Scientist: The target is a response regulator receiver protein from Cyanophyceae, and the binder is a 73-residue minibinder.

Target sequence: MNIKPYKQIINAKSSQNPMILVVEDEEDNLLFISHALVYLQYTFITASNGQEALNLANKYDISLILLDLRLPDINGFDLLKLLKHNNTTRNIPIIAISALIKDEDRKKAQNLGCNDYLTKPYLITELEVKIRQFLPNSFINCRFVNYNAHSVEEVRVWI

Starting binder sequence: QNLEAEIRFLKPIMKDIEEFAKGLDPEERQFAEPDVDIIKRKIENVVSPSDVQEYVYEAIRILRRLLRRIAAQ

This is the structural model for those sequences.
């Protein structure tokens, strides 16, 4: 029995390469967006709950937050508000992601300070367009951090 | 909708699916092979943008199940 299909996680490059924080608790959604960001060649780290997202956003130089509004520990709208009122994180652009298609939910996120909104399900090309509004295209190694407690500890890194 | 771009996104996902399936013990691989074969054929025959999006999510679910099985062995 040999578990060698995993490659070593490669650390993100310096602050010259923008880093995306992905906040998503659902395993399939996290796996999807992680593959998408690797394919688009962005550096990212992941948080599976709101407290982890706050900790990482304060710890790392984050250039963009992709925030799923459904989280297990905090209302995603409340997290959005917290991020936009904290001096360390308030200037980080946030794309809110939600299955909710109602104008009320989009307007609520906008009023709380989110910079754009992406409705599930979405295509890789839609995600790319939204990210490019805030980040230049870059060629950087990807990294998985805090994938979740029930997944393989490391996901294959695509270089 | 750009069908070509979405199909190109599927290729690395399928590569990982096939690689992780090979990493399973023979007994577990036997249980996983039907799902892997089905999604592979669906992707090879895709002709509609709505099917591509469905197949991306289906492939991701298969990949998650494979990762869980590998971690368990």
């Amino acid at each position: 029995m040999n578990i060698k299909p995993y490659k070593q996680i490669i650390n993100a490059k310096s602050s010259q390469n923008p880093m995306i924080l992905v906040v998503e608790d659902e395993e399939d959604n996290l796996l999807f967006i992680s593959h998408a960001l690797v394919y688009l060649q962005y550096t990212f780290i992941t948080a599976s709950n709101g407290q982890e997202a706050l900790n990482l956003a304060n710890k790392y130089d984050i250039s963009l937050i992709l925030l799923d509004l459904r989280l297990p520990d905090i209302n995603g709208f409340d997290l959005l508000k917290l991020l936009k009122h904290n001096n360390t994180t308030r200037n980080i652009p946030i794309i809110a992601i939600s299955a909710l298609i109602k104008d009320e939910d989009r307007k609520k996120a906008q009023n709380l300070g989110c910079n754009d909104y992406l409705t599930k399900p979405y295509l890789i090309t839609e995600l790319e367009v939204k990210i490019r509004q805030f980040l230049p295209n870059s060629f950087i190694n990807c990294r998985f951090v805090n994938y979740n407690a029930h997944s393989v500890e490391e996901v294959r890194v695509w270089i | 909708q750009n069908l070509e771009a979405e199909i190109r996104f599927l290729k690395p996902i399928m590569k990982d699916i096939e690689e992780f399936a090979k990493g399973l013990d023979p007994e577990e691989r036997q249980f996983a092979e039907p799902d892997v074969d089905i999604i592979k054929r669906k992707i090879e025959n895709v002709v509609s943008p709505s099917d591509v999006q469905e197949y991306v999510y289906e492939a991701i679910r298969i990949l998650r199940r494979l990762l869980r099985r590998i971690a368990a062995q």

Both the complexes and the binding effects discussed here are computed: models generate the interfaces, and scoring them gives the predictions, with nothing measured. First, F20K, in the binder's helix 1. How would its affinity for the target compare with the start?

Colleague: Higher than the starting design's, by prediction, and by a plain margin. F20 makes no steady contact with the target, and neither does K20, so the contacts don't explain the gain. One plausible reading is that a charged side chain suits a spot where an oily ring finds no partner. F20K is carried forward.

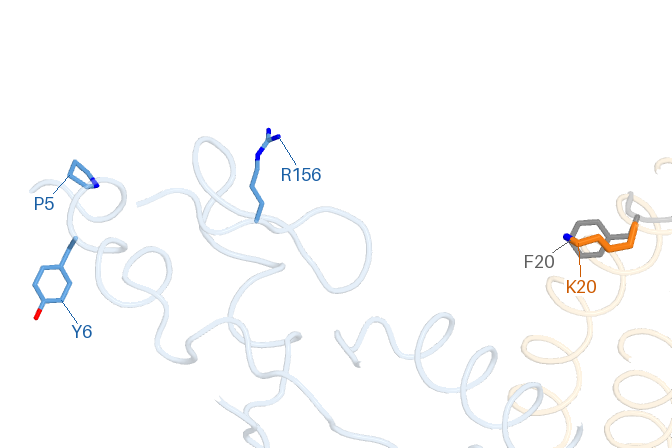
Close-up of F20K, with the old side chain in gray, the new one in orange and the target's P5, Y6 and R156 in blue. Here and below, any dashes link polar atoms that lie close in one sampled model; the text counts only contacts that most of the models share.

Scientist: Next is E6Y, also in helix 1. Does this variant bind more tightly than the running best?

Colleague: No; binding is predicted to be far weaker. E6 packs against the target's L123 and I124, and its side chain hydrogen-bonds to the backbone of I124 and T125 and to the side chain of T125. Y6 keeps only the L123 contact. Elsewhere, the binder's Q53 loses L123 and Y57 loses P121. The likely reason is that the bulky aromatic ring cannot replace glutamate's hydrogen bonds. E6 stays.

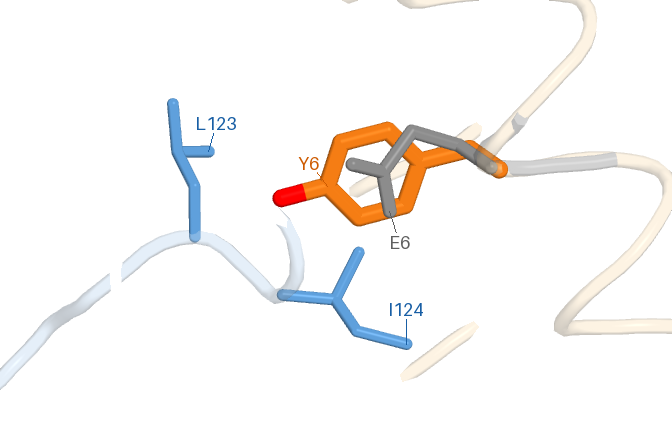
Close-up of E6Y, with the old binder laid onto the new pose and the target's L123 and I124 drawn.

Scientist: Now helix 3, with Q53L. What consequence does it have for binding to the target?

Colleague: Binding is predicted to become stronger, again by a plain margin. Q53 rests on the target's L123 alone, while L53 reaches P121, Y122 and L123. Nearby, the binder's E6 gains packing on T125, P12 touches Y39 and V52 meets L123, though Y57 gives up P121. An oily side chain probably suits this mostly oily stretch better than a polar amide. Q53L joins F20K in the running best.

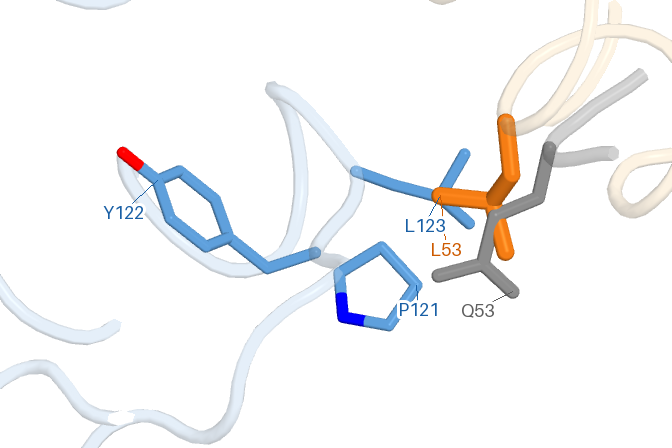
Close-up of Q53L, with the target's P121, Y122 and L123 drawn.

Scientist: Staying at that position, which direction does binding move with L53A?

Colleague: Downward, in the prediction, and plainly so. L53 covers the target's P121, Y122 and L123; A53 makes only faint contact with L123. The pose also shifts: the binder's Y57 picks up P121 and R64 picks up L31, while E6 loses its packing on T125, P12 loses Y39 and V52 loses L123. Alanine is probably too small to fill the space leucine fills. L53 remains.

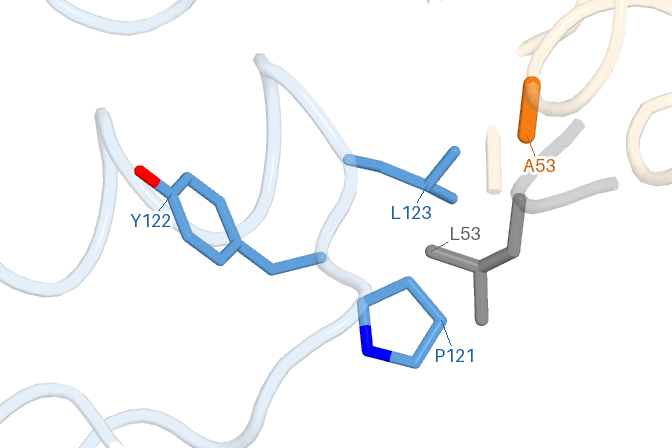
Close-up of L53A, with the target's P121, Y122 and L123 drawn.

Scientist: Back in helix 1, consider F9Y. Imagine a binder that differs from the running best only there. How does its affinity compare?

Colleague: Far lower than the running best's, as predicted. That is surprising from the contacts, because Y9 still packs on everything F9 does: the target's F32, H35, A36, Y39 and I124. Its side chain even adds a hydrogen bond to the backbone of F32. The binder's V52 loses L123 and L67 loses I3, but R8 gains Y39 and D16 gains H35. The contacts don't account for so large a drop; a possible cause is the cost of placing a polar hydroxyl among oily neighbors. F9 stays.

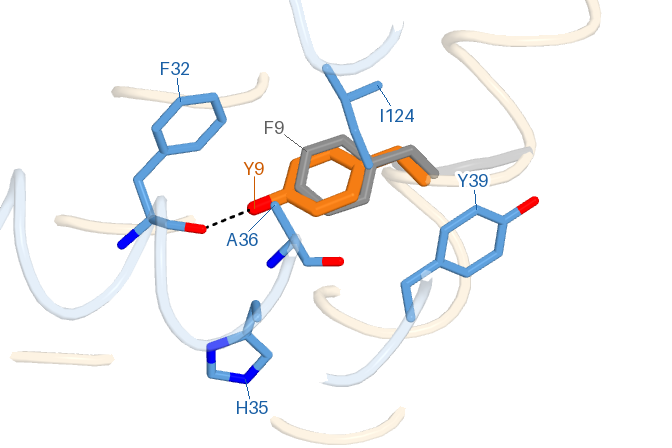
Close-up of F9Y, with the target's F32, H35, A36, Y39 and I124 drawn.

Scientist: And F9R at the same position? Does the variant bind more tightly than the running best?

Colleague: No; the prediction is much weaker binding. F9 packs into that same group of target residues, but for R9 the modelling settles on no reliable placement, so its new contacts can't be read. A long, charged side chain is probably a poor substitute for an aromatic ring in largely oily surroundings. The substitution is dropped.

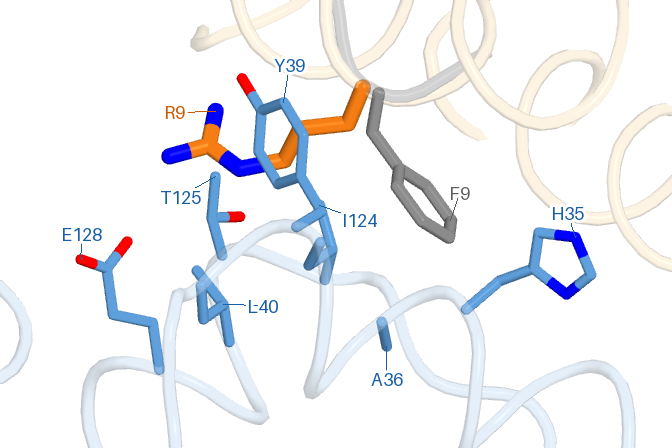
Close-up of F9R, with the variant laid onto the earlier design's pose and the target's H35, A36, Y39, L40, I124, T125 and E128 drawn.

Scientist: What consequence does F9L have for binding?

Colleague: Essentially none, by prediction. L9 keeps the target's H35, Y39 and I124 but gives up F32 and A36. The binder's E6 loses its hydrogen bonds to T125 and its packing there, while Q1 gains L123 and A5 gains Y39 and I124. These gains may offset the losses. Together with the tyrosine and arginine variants, this suggests that position 9 needs an oily side chain more than it needs a ring. F9 is kept.

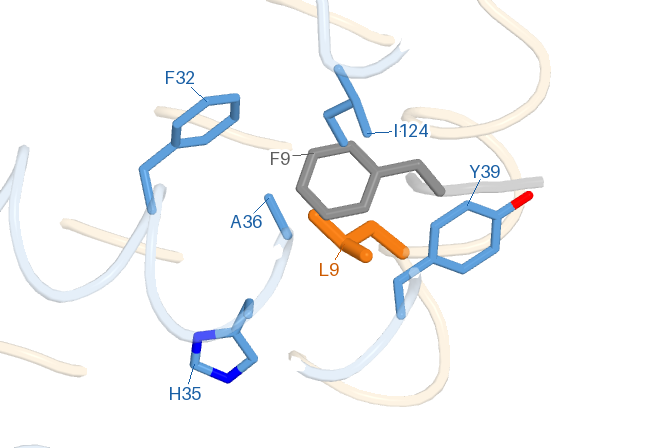
Close-up of F9L, with the target's F32, H35, A36, Y39 and I124 drawn.

Scientist: Return to helix 3 for L53V. Which direction does binding move?

Colleague: Downward, according to the prediction, by a plain margin. V53 still packs on the target's P121 and L123 but loses Y122. The binder's Y57 gains P121, whereas P12 loses Y39, V52 loses L123 and L67 loses I3. Valine is oily but smaller than leucine, so it probably fills this site less well, in line with the alanine result. L53 stays.

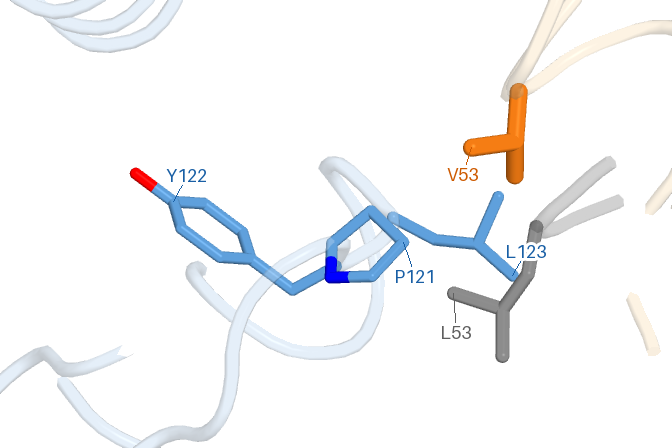
Close-up of L53V, with the target's P121, Y122 and L123 drawn.

Scientist: Now P12F, in helix 1. How would its affinity compare with the running best's?

Colleague: Higher, by a plain margin, in the prediction. P12 touches only the target's Y39; F12 packs on H35, V38 and Y39. Among the binder's other residues, D16 gains packing on H35, P49 gains L123 and L53 gains F32, while E6 loses its packing on T125 and V52 loses L123. The larger oily side chain probably helps by covering more of the target. P12F is carried forward with F20K and Q53L.

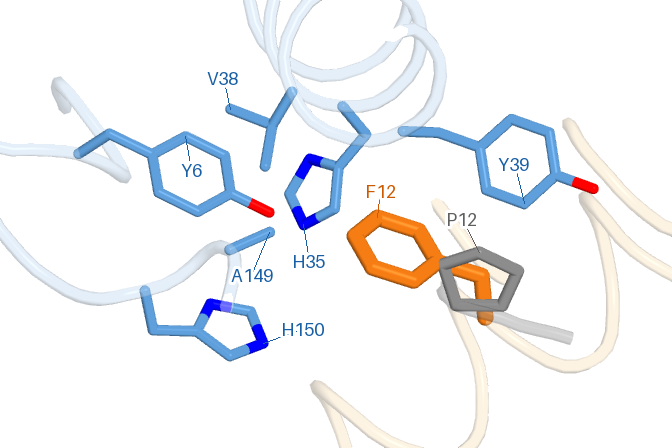
Close-up of P12F, with the old binder laid onto the new pose and the target's Y6, H35, V38, Y39, A149 and H150 drawn.

Scientist: Position 6 again, this time E6Q. Does it bind more tightly than the running best?

Colleague: No, predicted binding is essentially unchanged. Q6 still packs on the target's L123 and I124 and keeps its side chain's hydrogen bond to the backbone of I124. It loses those to T125, but the binder's N2 gains one there. Glutamine is close to glutamate in size and still polar, so the negative charge itself seems to matter little. The running best keeps E6.

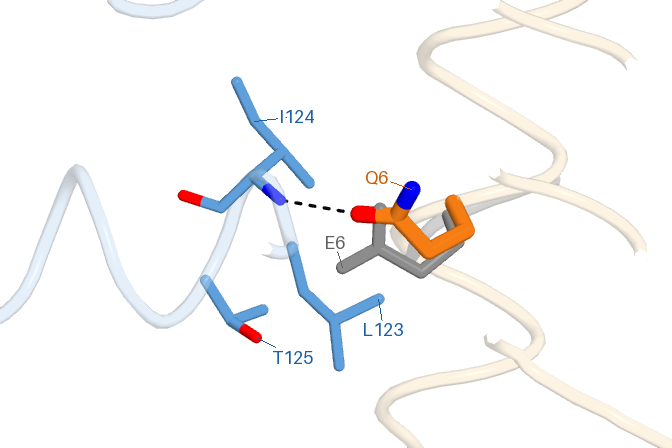
Close-up of E6Q, with the target's L123, I124 and T125 drawn.

Scientist: What does P49D, in helix 3, do to binding?

Colleague: Nothing appreciable, by prediction. Both P49 and D49 pack on the target's L123. Around them, the binder's E6 gains packing on T125, V52 regains L123 and Y57 gains D28, while D16 loses its packing on H35 and L53 loses F32. With the local contact kept, those changes may roughly cancel. P49 stays.

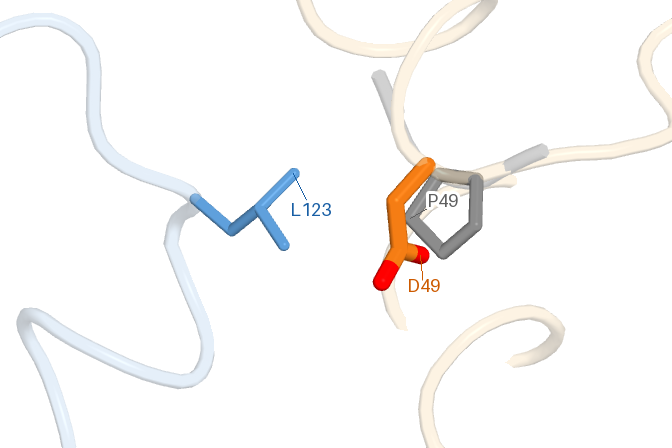
Close-up of P49D, with the target's L123 drawn.

Scientist: And Y57Q, further along helix 3? Which way does binding move?

Colleague: Nowhere; it is predicted to stay flat. Y57 packs on the target's F32, whereas Q57 has only a faint contact with P121. Losing an aromatic contact at no predicted cost suggests that this ring contributes little here. Y57 is retained.

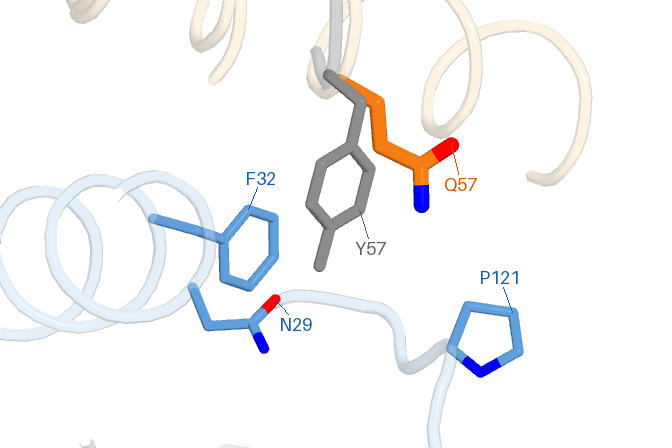
Close-up of Y57Q, with the target's N29, F32 and P121 drawn.

Scientist: Suppose only R68H separates a variant from the running best. How do their affinities compare?

Colleague: They are comparable, as predicted. R68 packs on the target's I3 and forms a salt bridge with E27. H68 instead packs on M1 and E27 and hydrogen-bonds to E27, while the binder's L67 loses I3. Keeping a polar link to E27 may be enough to hold binding level. R68 stays.

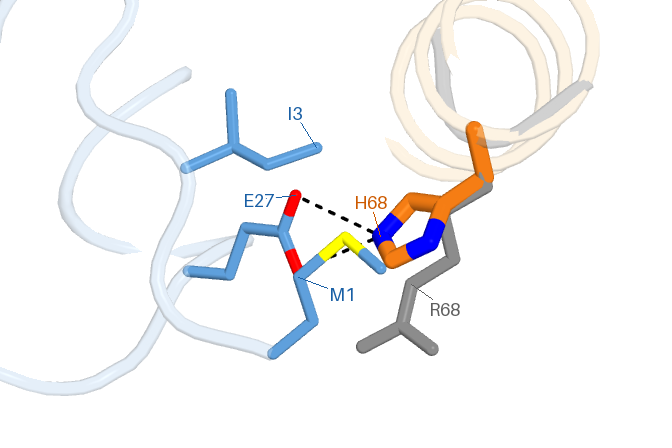
Close-up of R68H, with the target's M1, I3 and E27 drawn.

Scientist: Near the start of helix 1, does N2A bind more tightly?

Colleague: No, the prediction shows essentially no change. N2 packs on the target's T125; A2 only grazes L123 and T125. The binder's E6 also loses its hydrogen bond to T125, and R64 loses its packing on D28. These contacts probably add little to binding, since a small side chain does as well. N2 is kept.

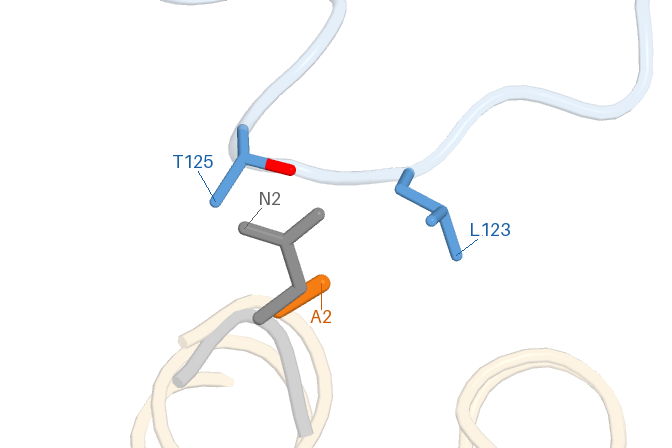
Close-up of N2A, with the target's L123 and T125 drawn.

Scientist: What consequence does A5I have, in the same helix?

Colleague: None to speak of; predicted binding is unchanged. A5 lies lightly against the target's Y39, I124 and T125, and I5 packs more firmly on I124 and T125. The extra oily contact brings no predicted gain, and the contacts don't show why. A5 stays.

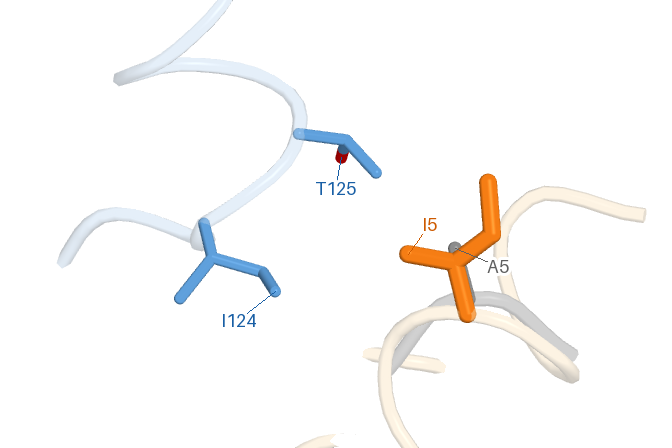
Close-up of A5I, with the target's I124 and T125 drawn.

Scientist: Which direction does binding move with F12M?

Colleague: It stays level, by prediction. F12 packs on the target's H35, V38 and Y39; M12 keeps H35 and Y39. The binder's R8 gains packing and a hydrogen bond with Y39, but D16 and L63 lose their packing on H35. Methionine is also large and oily, so it probably serves about as well as the ring. F12 stays.

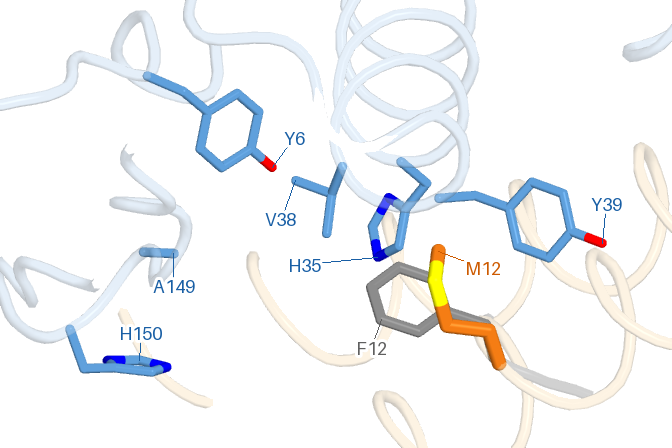
Close-up of F12M, with the target's Y6, H35, V38, Y39, A149 and H150 drawn.

Scientist: Which design is the overall best, then, and what does this target want from a binder?

Colleague: The best design is the start plus F20K, Q53L and P12F, with far stronger predicted binding than the start.

Final binder sequence: QNLEAEIRFLKFIMKDIEEKAKGLDPEERQFAEPDVDIIKRKIENVVSPSDVLEYVYEAIRILRRLLRRIAAQ

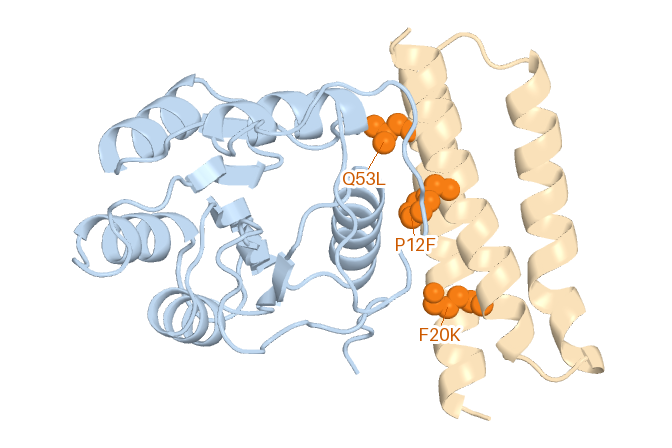
The whole final complex, with the target in pale blue, the binder in pale orange and the side chains that differ from the start shown as orange spheres.

Colleague: The predictions favor oily side chains at three binder positions. Position 9 faces the target's F32, H35, A36, Y39 and I124; phenylalanine or leucine serves, while tyrosine and arginine are best avoided. Position 12, against H35, V38 and Y39, favors phenylalanine or methionine over proline. Position 53, against F32, P121, Y122 and L123, favors leucine over glutamine, alanine or valine.

Position 6 favors glutamate or glutamine, which can hydrogen-bond to the backbone of I124; tyrosine is one to avoid. At position 20, lysine is favored over phenylalanine, though no contact explains why. Positions 2, 5, 49, 57 and 68 tolerate the single substitutions tried. In the final model, I60 also packs on D28, L31 and F32, and R64 forms a salt bridge with D28, but neither was varied, so their importance remains open.